# Mutating a helical minibinder against a Lachnospiraceae phage tail protein

The starting design was an 88-residue minibinder that rested three helices against a phage tail protein from Lachnospiraceae. All structures and binding outcomes here are computational predictions, and none came from an assay.

Target sequence, possibly a single domain: MGGYYWTTKEGDMWDLIAWKVYGDESRTDLLMGAQENAIFLTTTIFLDGVKIWCPYFDAEDPDTEEELPPWRDVE

Starting binder: QAKSSKLRERISPRSLNTTIKGYIRLINRLKEKDDDKSKKIIEKLIRMVNEDADLALELMKERGEDDEELVKELEEQKKYVEEVAKSQ

The two are predicted to dock like this:
């Protein structure tokens, strides 16, 4: 399966990473199911610099930007 | 993470709930494989569901957040994975 490594920022969580990479926070299972990420399954919140394997099905240019989902920063 | 007390302030109970949903989808997928490696991963994921749900509930209490629907959903997810654990 093709893909790329994506580097976390401090404070990332699985839902935010899925949102940033795929535009869909519900795709956490695609990240969590990747063998390369198995060692991170017990991580609740990430520090800076963790390399997450992000499988993609076709795109060399993921449409994800570094933009927070609407609910993340609204208290 | 052991030294994440400052990061703890940045943890959202709603994000934990979304993460738990991901764990449960993975648990359900792995249950279909029915092999020893998948069972070990399922055990780890069940632990994470319980820990993240407990953390979400604890954070809501500490912060005075009163979201009855979220509390109910977190508790139902814990109950579900307890039943999965009994069937392993």
């Amino acid at each position: 399966m093709g893909g790329y490594y994506w580097t976390t920022k401090e404070g990332d969580m699985w839902d935010l990473i899925a949102w940033k990479v795929y535009g869909d926070e519900s795709r956490t299972d695609l990240l969590m199911g990747a063998q390369e990420n198995a060692i991170f399954l017990t991580t609740t919140i990430f520090l800076d610099g963790v390399k997450i394997w992000c499988p993609y099905f076709d795109a060399e240019d993921p449409d994800t930007e570094e933009e927070l989902p609407p609910w993340r920063d609204v208290e | 993470q052991a030294k994440s007390s400052k990061l703890r302030e940045r943890i959202s109970p709603r994000s934990l709930n979304t993460t738990i949903k991901g764990y449960i989808r993975l648990i359900n997928r792995l249950k279909e494989k029915d092999d020893d490696k998948s069972k070990k991963i399922i055990e780890k994921l069940i632990r994470m569901v319980n820990e993240d749900a407990d953390l979400a509930l604890e954070l809501m209490k500490e912060r005075g957040e009163d979201d009855e629907e979220l509390v109910k959903e977190l508790e139902e997810q814990k109950k579900y994975v307890e039943e999965v654990a009994k069937s392993q």

Helix 2 ran from target Met13, Trp14 and Asp15 across to target Met32. Helix 1 and the following loop covered target Ile45, while helix 3 lay along target Leu41, Thr42 and Thr44.

Residues belong to the binder unless marked as the target's. Each step was compared with the baseline, meaning the best design up to that point.

## Helix 3 and helix 1 around target Thr44 and Ile45

Step 1, Leu55Arg, ranked worse than the starting design. Leu55 had only grazed target Thr44, and arginine found no stable partner. The binder shifted and Arg25 came against target Asp29, so even this peripheral position seemed to influence the overall fit.

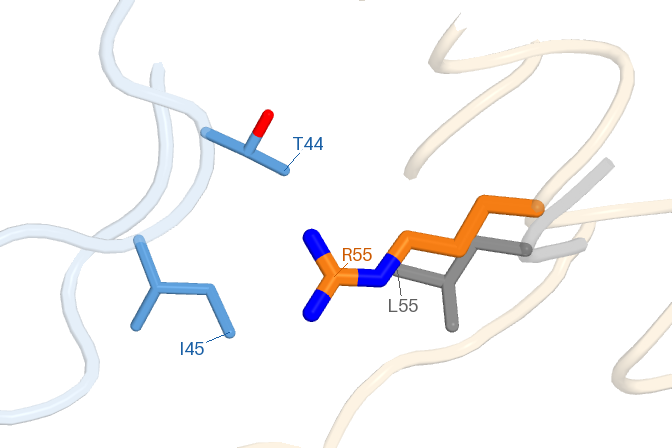
Leu55Arg near target Thr44 and Ile45, with the old side chain gray, the new one orange and target residues blue. In every panel, a dashed line is a polar contact in that particular model; the discussion ignores those that don't recur across predictions.

Step 2 paired Leu7Tyr with Asp52Tyr and scored below the baseline. Tyr7 added a hydrogen bond to target Glu10 but lost leucine's contact with target Leu47. Tyr52 kept a hydrogen bond to target Thr44 and also reached its backbone. The added bonds apparently did not offset the lost packing or extra bulk.

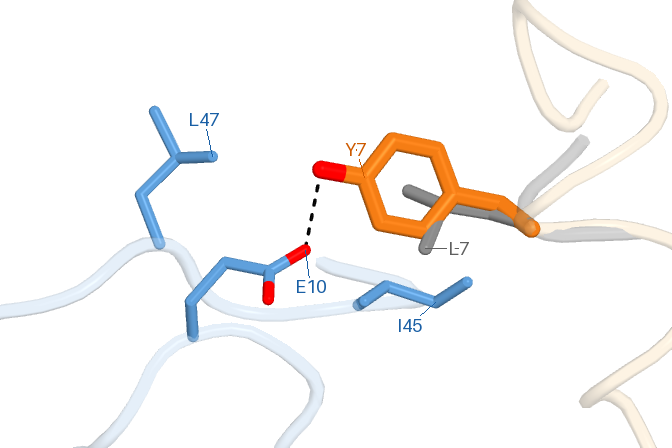
Leu7Tyr beside target Glu10, Ile45 and Leu47, with the old binder overlaid on the new pose.

## The surface from target Met13 to Met32

In step 3, Thr19Phe, Arg25His and Met48Asn ranked far worse. The original residues had touched target Trp14, the Ser26 backbone and Thr42, respectively. The variant could not be placed reliably, so crowding by Phe19 is only one possible explanation.

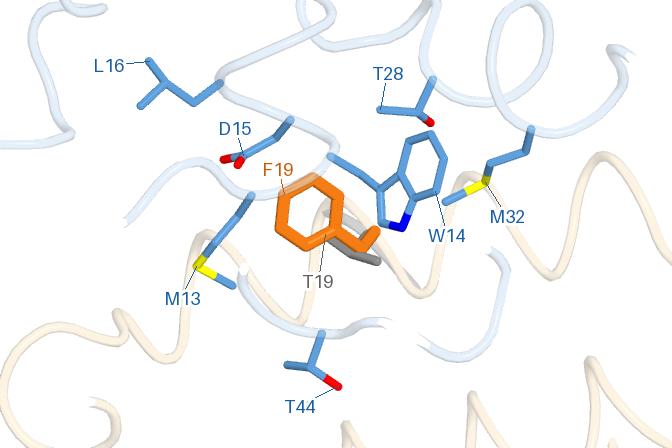
Thr19Phe overlaid on the earlier pose, near target Met13, Trp14 and Asp15.

Ile11Arg, alone in step 4, scored far below the baseline. Ile11 had nestled against target Met13 and Ile45, and with arginine the docking became uncertain. A charged group probably suited this nonpolar patch poorly.

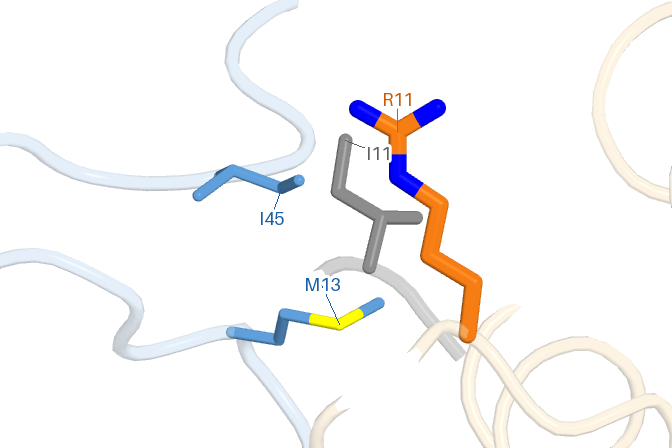
Ile11Arg beside target Met13 and Ile45.

Step 5 combined Ile11Trp and Ser15Trp, which ranked far worse. Both original residues had contacted target Met13, and Ser15 had hydrogen-bonded to target Asp15. No dependable arrangement emerged, perhaps because the large rings lacked room.

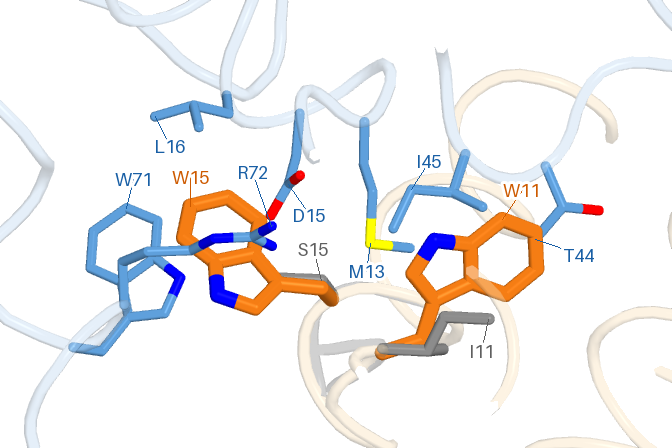
Ile11Trp and Ser15Trp on the earlier pose, near target Met13, Asp15 and Ile45.

Leu7Asn, Ser15Asn and Leu26Arg put step 6 far below the baseline. Leu7 had covered target Ile45 and Leu47, and Leu26 target Met32 and Gly33. Polar replacements plausibly spoiled that packing, though Ser15 changed too and the variant's placement was unresolved.

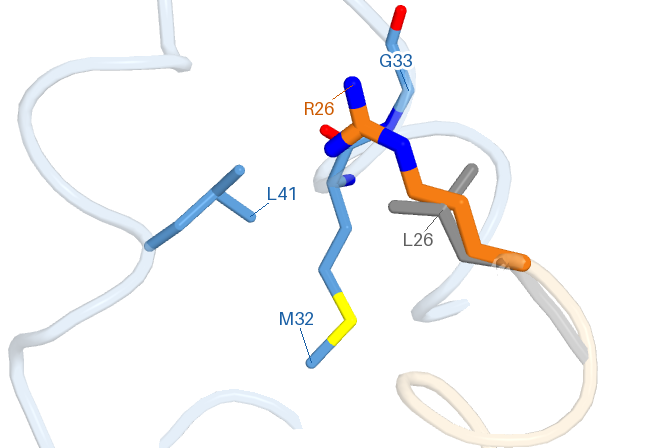
Leu26Arg on the earlier pose, beside target Met32, Gly33 and Leu41.

Step 7, Thr18Ile, ranked better and became the baseline. Like threonine, isoleucine lay against target Asp15 and Glu25, and it may have covered their carbon portions more fully. Arg25 also gained contact with target Asp29, but that had happened in steps 1 and 2 without an overall benefit.

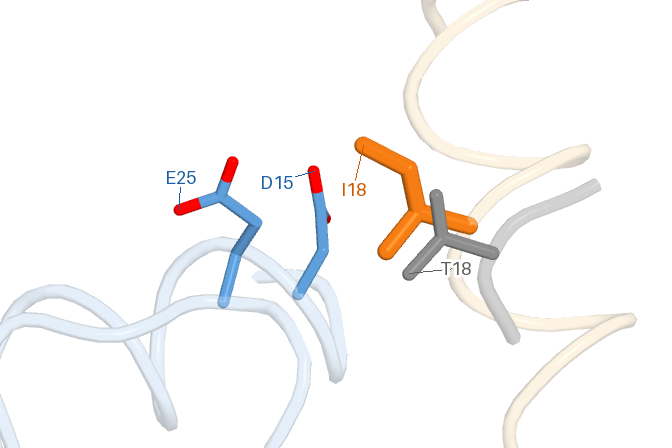
Thr18Ile beside target Asp15 and Glu25.

With Gly22Arg, Tyr23Phe and Arg25Tyr, step 8 ranked far worse. Gly22 had sat close to target Thr28, Asp29 and Met32, while Tyr23 and Arg25 had hydrogen-bonded to the target backbone at Leu41 and Ser26. Crowding or lost bonds could have been responsible, but there was no trustworthy pose to check.

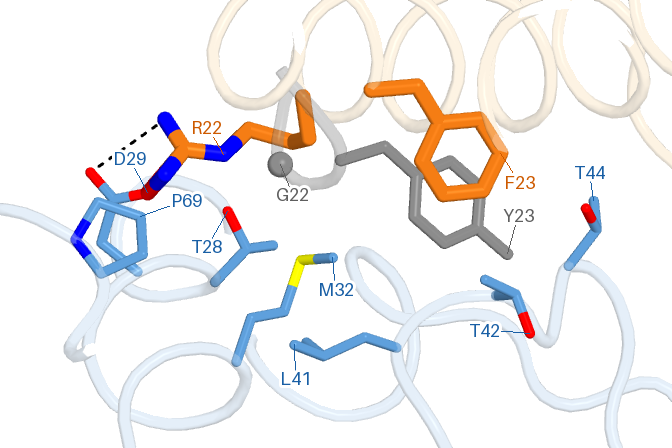
Gly22Arg and Tyr23Phe near target Thr28, Asp29, Met32 and Leu41.

## Helix 2 and its flanking helices

Step 9 introduced Arg10Glu, Leu16Arg and Met48Arg, and scored far below the baseline. Charges replaced nonpolar side chains against target Met13 and Thr42, and an acid replaced the arginine bonded to the backbone of target Glu10. Any of these might explain why the docking became unclear.

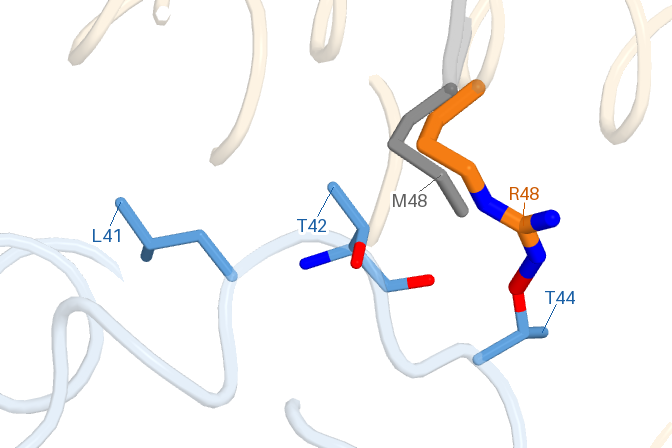
Met48Arg near target Leu41, Thr42 and Thr44.

Leu7Met, Arg10His and Leu45Trp ranked far worse in step 10. Leu7 and Arg10 had met target Glu10, and Leu45 had rested on target Leu41. Tryptophan may have been too large there, though without a credible pose the cause stayed open.

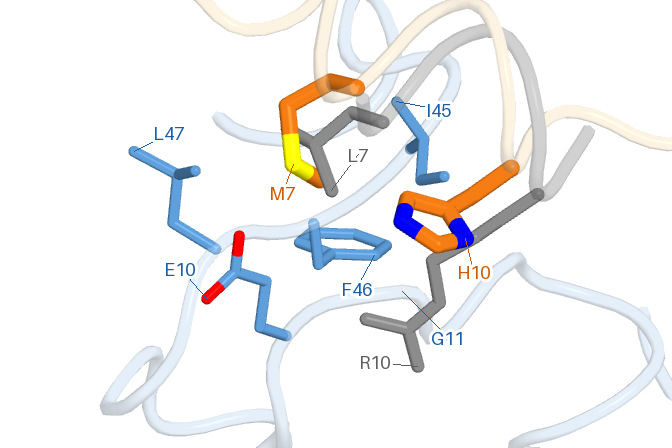
Leu7Met and Arg10His near target Glu10, Gly11, Ile45 and Leu47.

Step 11, Thr19Ile with Leu26Tyr, scored above the baseline, and both mutations were kept. Ile19 extended threonine's contact with target Trp14 to target Met13 and Asp15. Tyr26 retained target Met32 and Gly33 and added target Leu41. Elsewhere, Ser15 and Ile18 reached target Arg72 and Trp71. Broader packing probably helped, although neither mutation was tested alone.

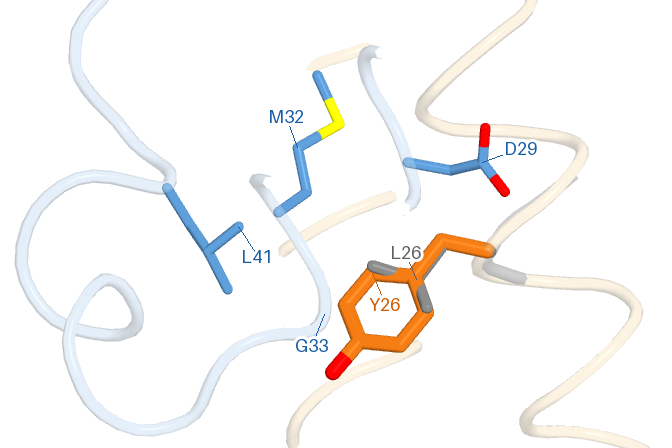
Leu26Tyr near target Met32, Gly33 and Leu41, with the old binder overlaid on the new pose.

In step 12, Arg14Gln, Arg25Met and Asp52Gly ranked far worse. Arg14 had only brushed target Trp71, but Arg25 had formed a salt bridge with target Asp29, and Asp52 a hydrogen bond with target Thr44. Methionine and glycine cannot supply those side-chain bonds, which may explain why the variant had no convincing placement.

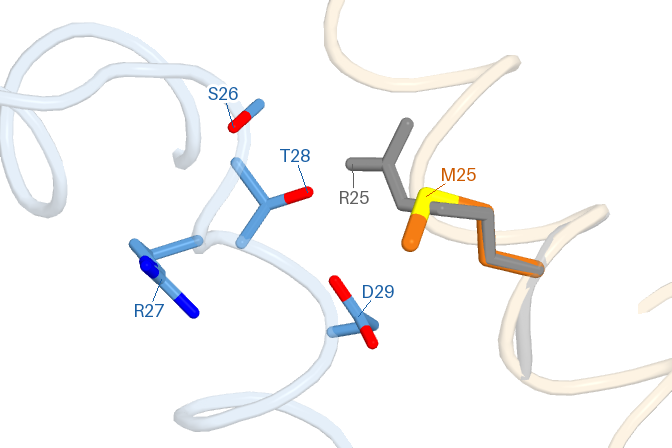
Arg25Met on the earlier pose, beside target Ser26 through Asp29.

## The binder's N-terminal region and helix 3

Lys6Ser, Arg10Met and Arg47Met ranked better in step 13 and were carried forward. Position 6 made no lasting contact before or after. Met10 gave up the hydrogen bond to the backbone of target Glu10 and only skimmed that area, while Met47 lightly touched target Thr42. The contacts with target Trp71 and Arg72 disappeared. These changes did not explain the gain.

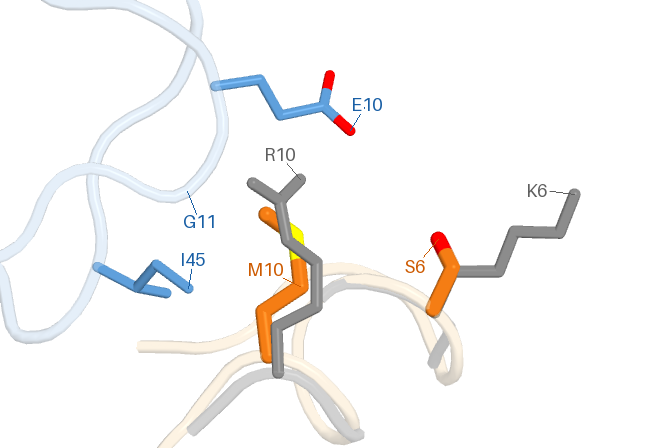
Arg10Met and Lys6Ser with target Glu10, Gly11 and Ile45.

Step 14 brought Lys3Ile, Lys39Arg and Asp52Asn, which scored above the baseline and were retained. Unlike lysine, Ile3 settled against target Ile45. Asn52 preserved the hydrogen bond to target Thr44, and position 39 stayed off the interface. Gln1 now lay along target Thr43 and Thr44 and bonded to the backbone there, suggesting a better anchored N-terminus.

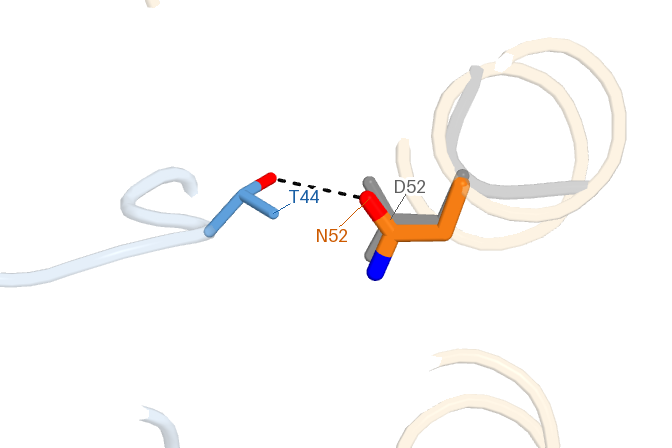
Asp52Asn beside target Thr44, with the old binder overlaid on the new pose.

## Around target Met32 and Leu41

Gln1Met, Tyr26Phe and Leu45Met ranked far worse in step 15. Phe26 and Met45 kept their predecessors' partners, including target Leu41. Met1, however, lost glutamine's hydrogen bonds to the target backbone at Thr44 and Ile45. That made position 1 the likeliest cause, though it was not isolated.

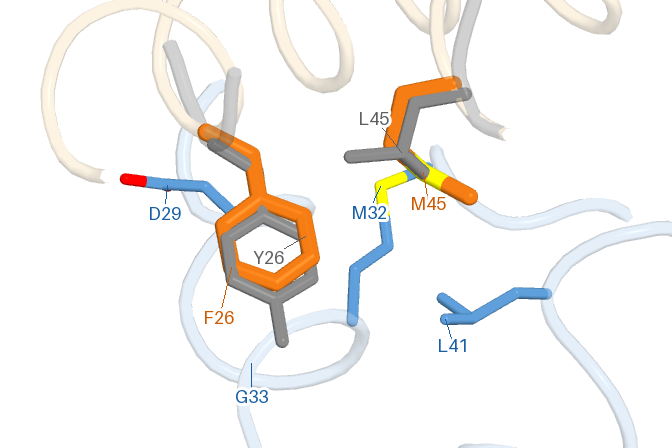
Tyr26Phe and Leu45Met near target Met32, Gly33 and Leu41.

Step 16, with Met10Val, Tyr23Phe and Leu55Phe, scored far below the baseline. Val10 lost methionine's contact with target Gly11. Phe23 still touched target Met32 but lacked the hydroxyl that had bonded to the backbone of target Leu41. Phe55 pressed against target Thr44, while Gln1 and Leu7 lost some packing. The missing hydroxyl, shared with step 8, was a plausible contributor.

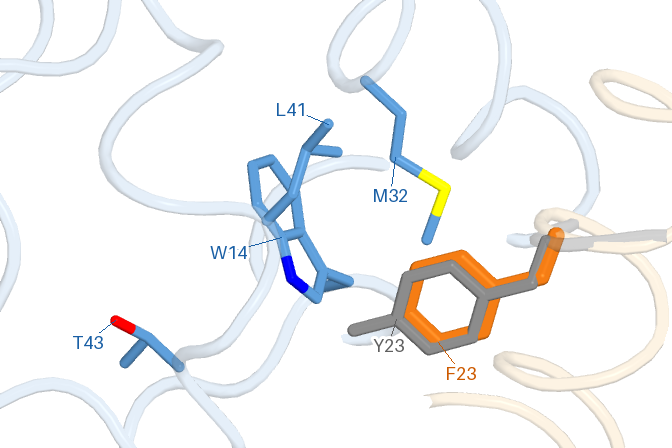
Tyr23Phe among target Trp14, Met32, Leu41 and Thr43.

In step 17, Asn17Met, Lys21Tyr and Gly22Arg ranked far worse. Positions 17 and 21 remained without stable partners, while Arg22 lay against target Asp29 and Met32. The binder moved, loosening Gln1, Ile3 and Ile18 from the target despite gaining contacts elsewhere. Arginine probably needed more room than the close approach at Gly22 allowed.

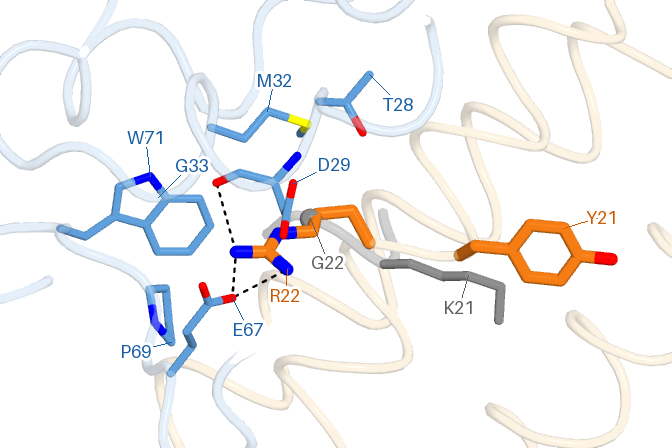
Gly22Arg and Lys21Tyr near target Thr28, Asp29 and Met32.

## The whole interface

The best design came from step 14 and ranked far better than the start, with a confidently predicted interface. It carried Lys3Ile, Lys6Ser, Arg10Met, Thr18Ile, Thr19Ile, Leu26Tyr, Lys39Arg, Arg47Met and Asp52Asn.

Final binder: QAISSSLREMISPRSLNIIIKGYIRYINRLKEKDDDKSRKIIEKLIMMVNENADLALELMKERGEDDEELVKELEEQKKYVEEVAKSQ

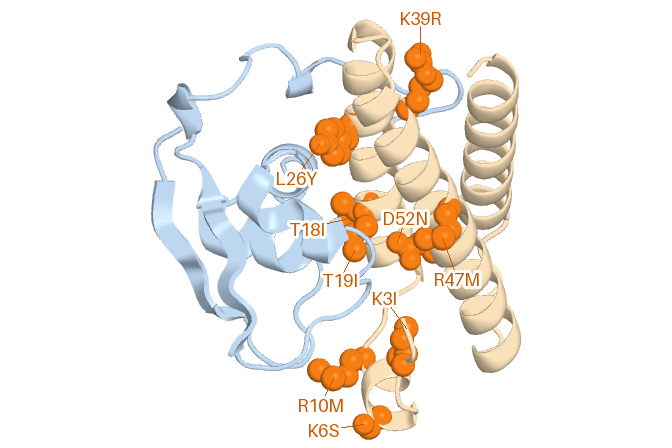
The final complex, with the target pale blue, the binder pale orange and mutated side chains as orange spheres.

The predictions favored aliphatic side chains over target Met13, Trp14 and Ile45, supplied by Ile3, Leu7, Ile11, Leu16 and Ile19. They also favored isoleucine at 18, against target Asp15 and Glu25, and tyrosines at 23 and 26, spanning target Met32 and Leu41.

Around that packing, the best design kept polar partners for the target: Gln1 for its Thr44 and Ile45 backbone, a small Ser15 for its Asp15, Arg25 and Arg29 for its Asp29, and Asn52 for its Thr44.

The clearest thing to avoid was arginine at 11 and, less severely, at 55. Designs also ranked worse with charges at 16, 26 or 48, large rings at 11, 15, 19 or 45, arginine at 22, or no hydrogen-bonding side chain at 1, 23, 25 or 52. Those lessons came from combined mutations, so they are less certain for any single position.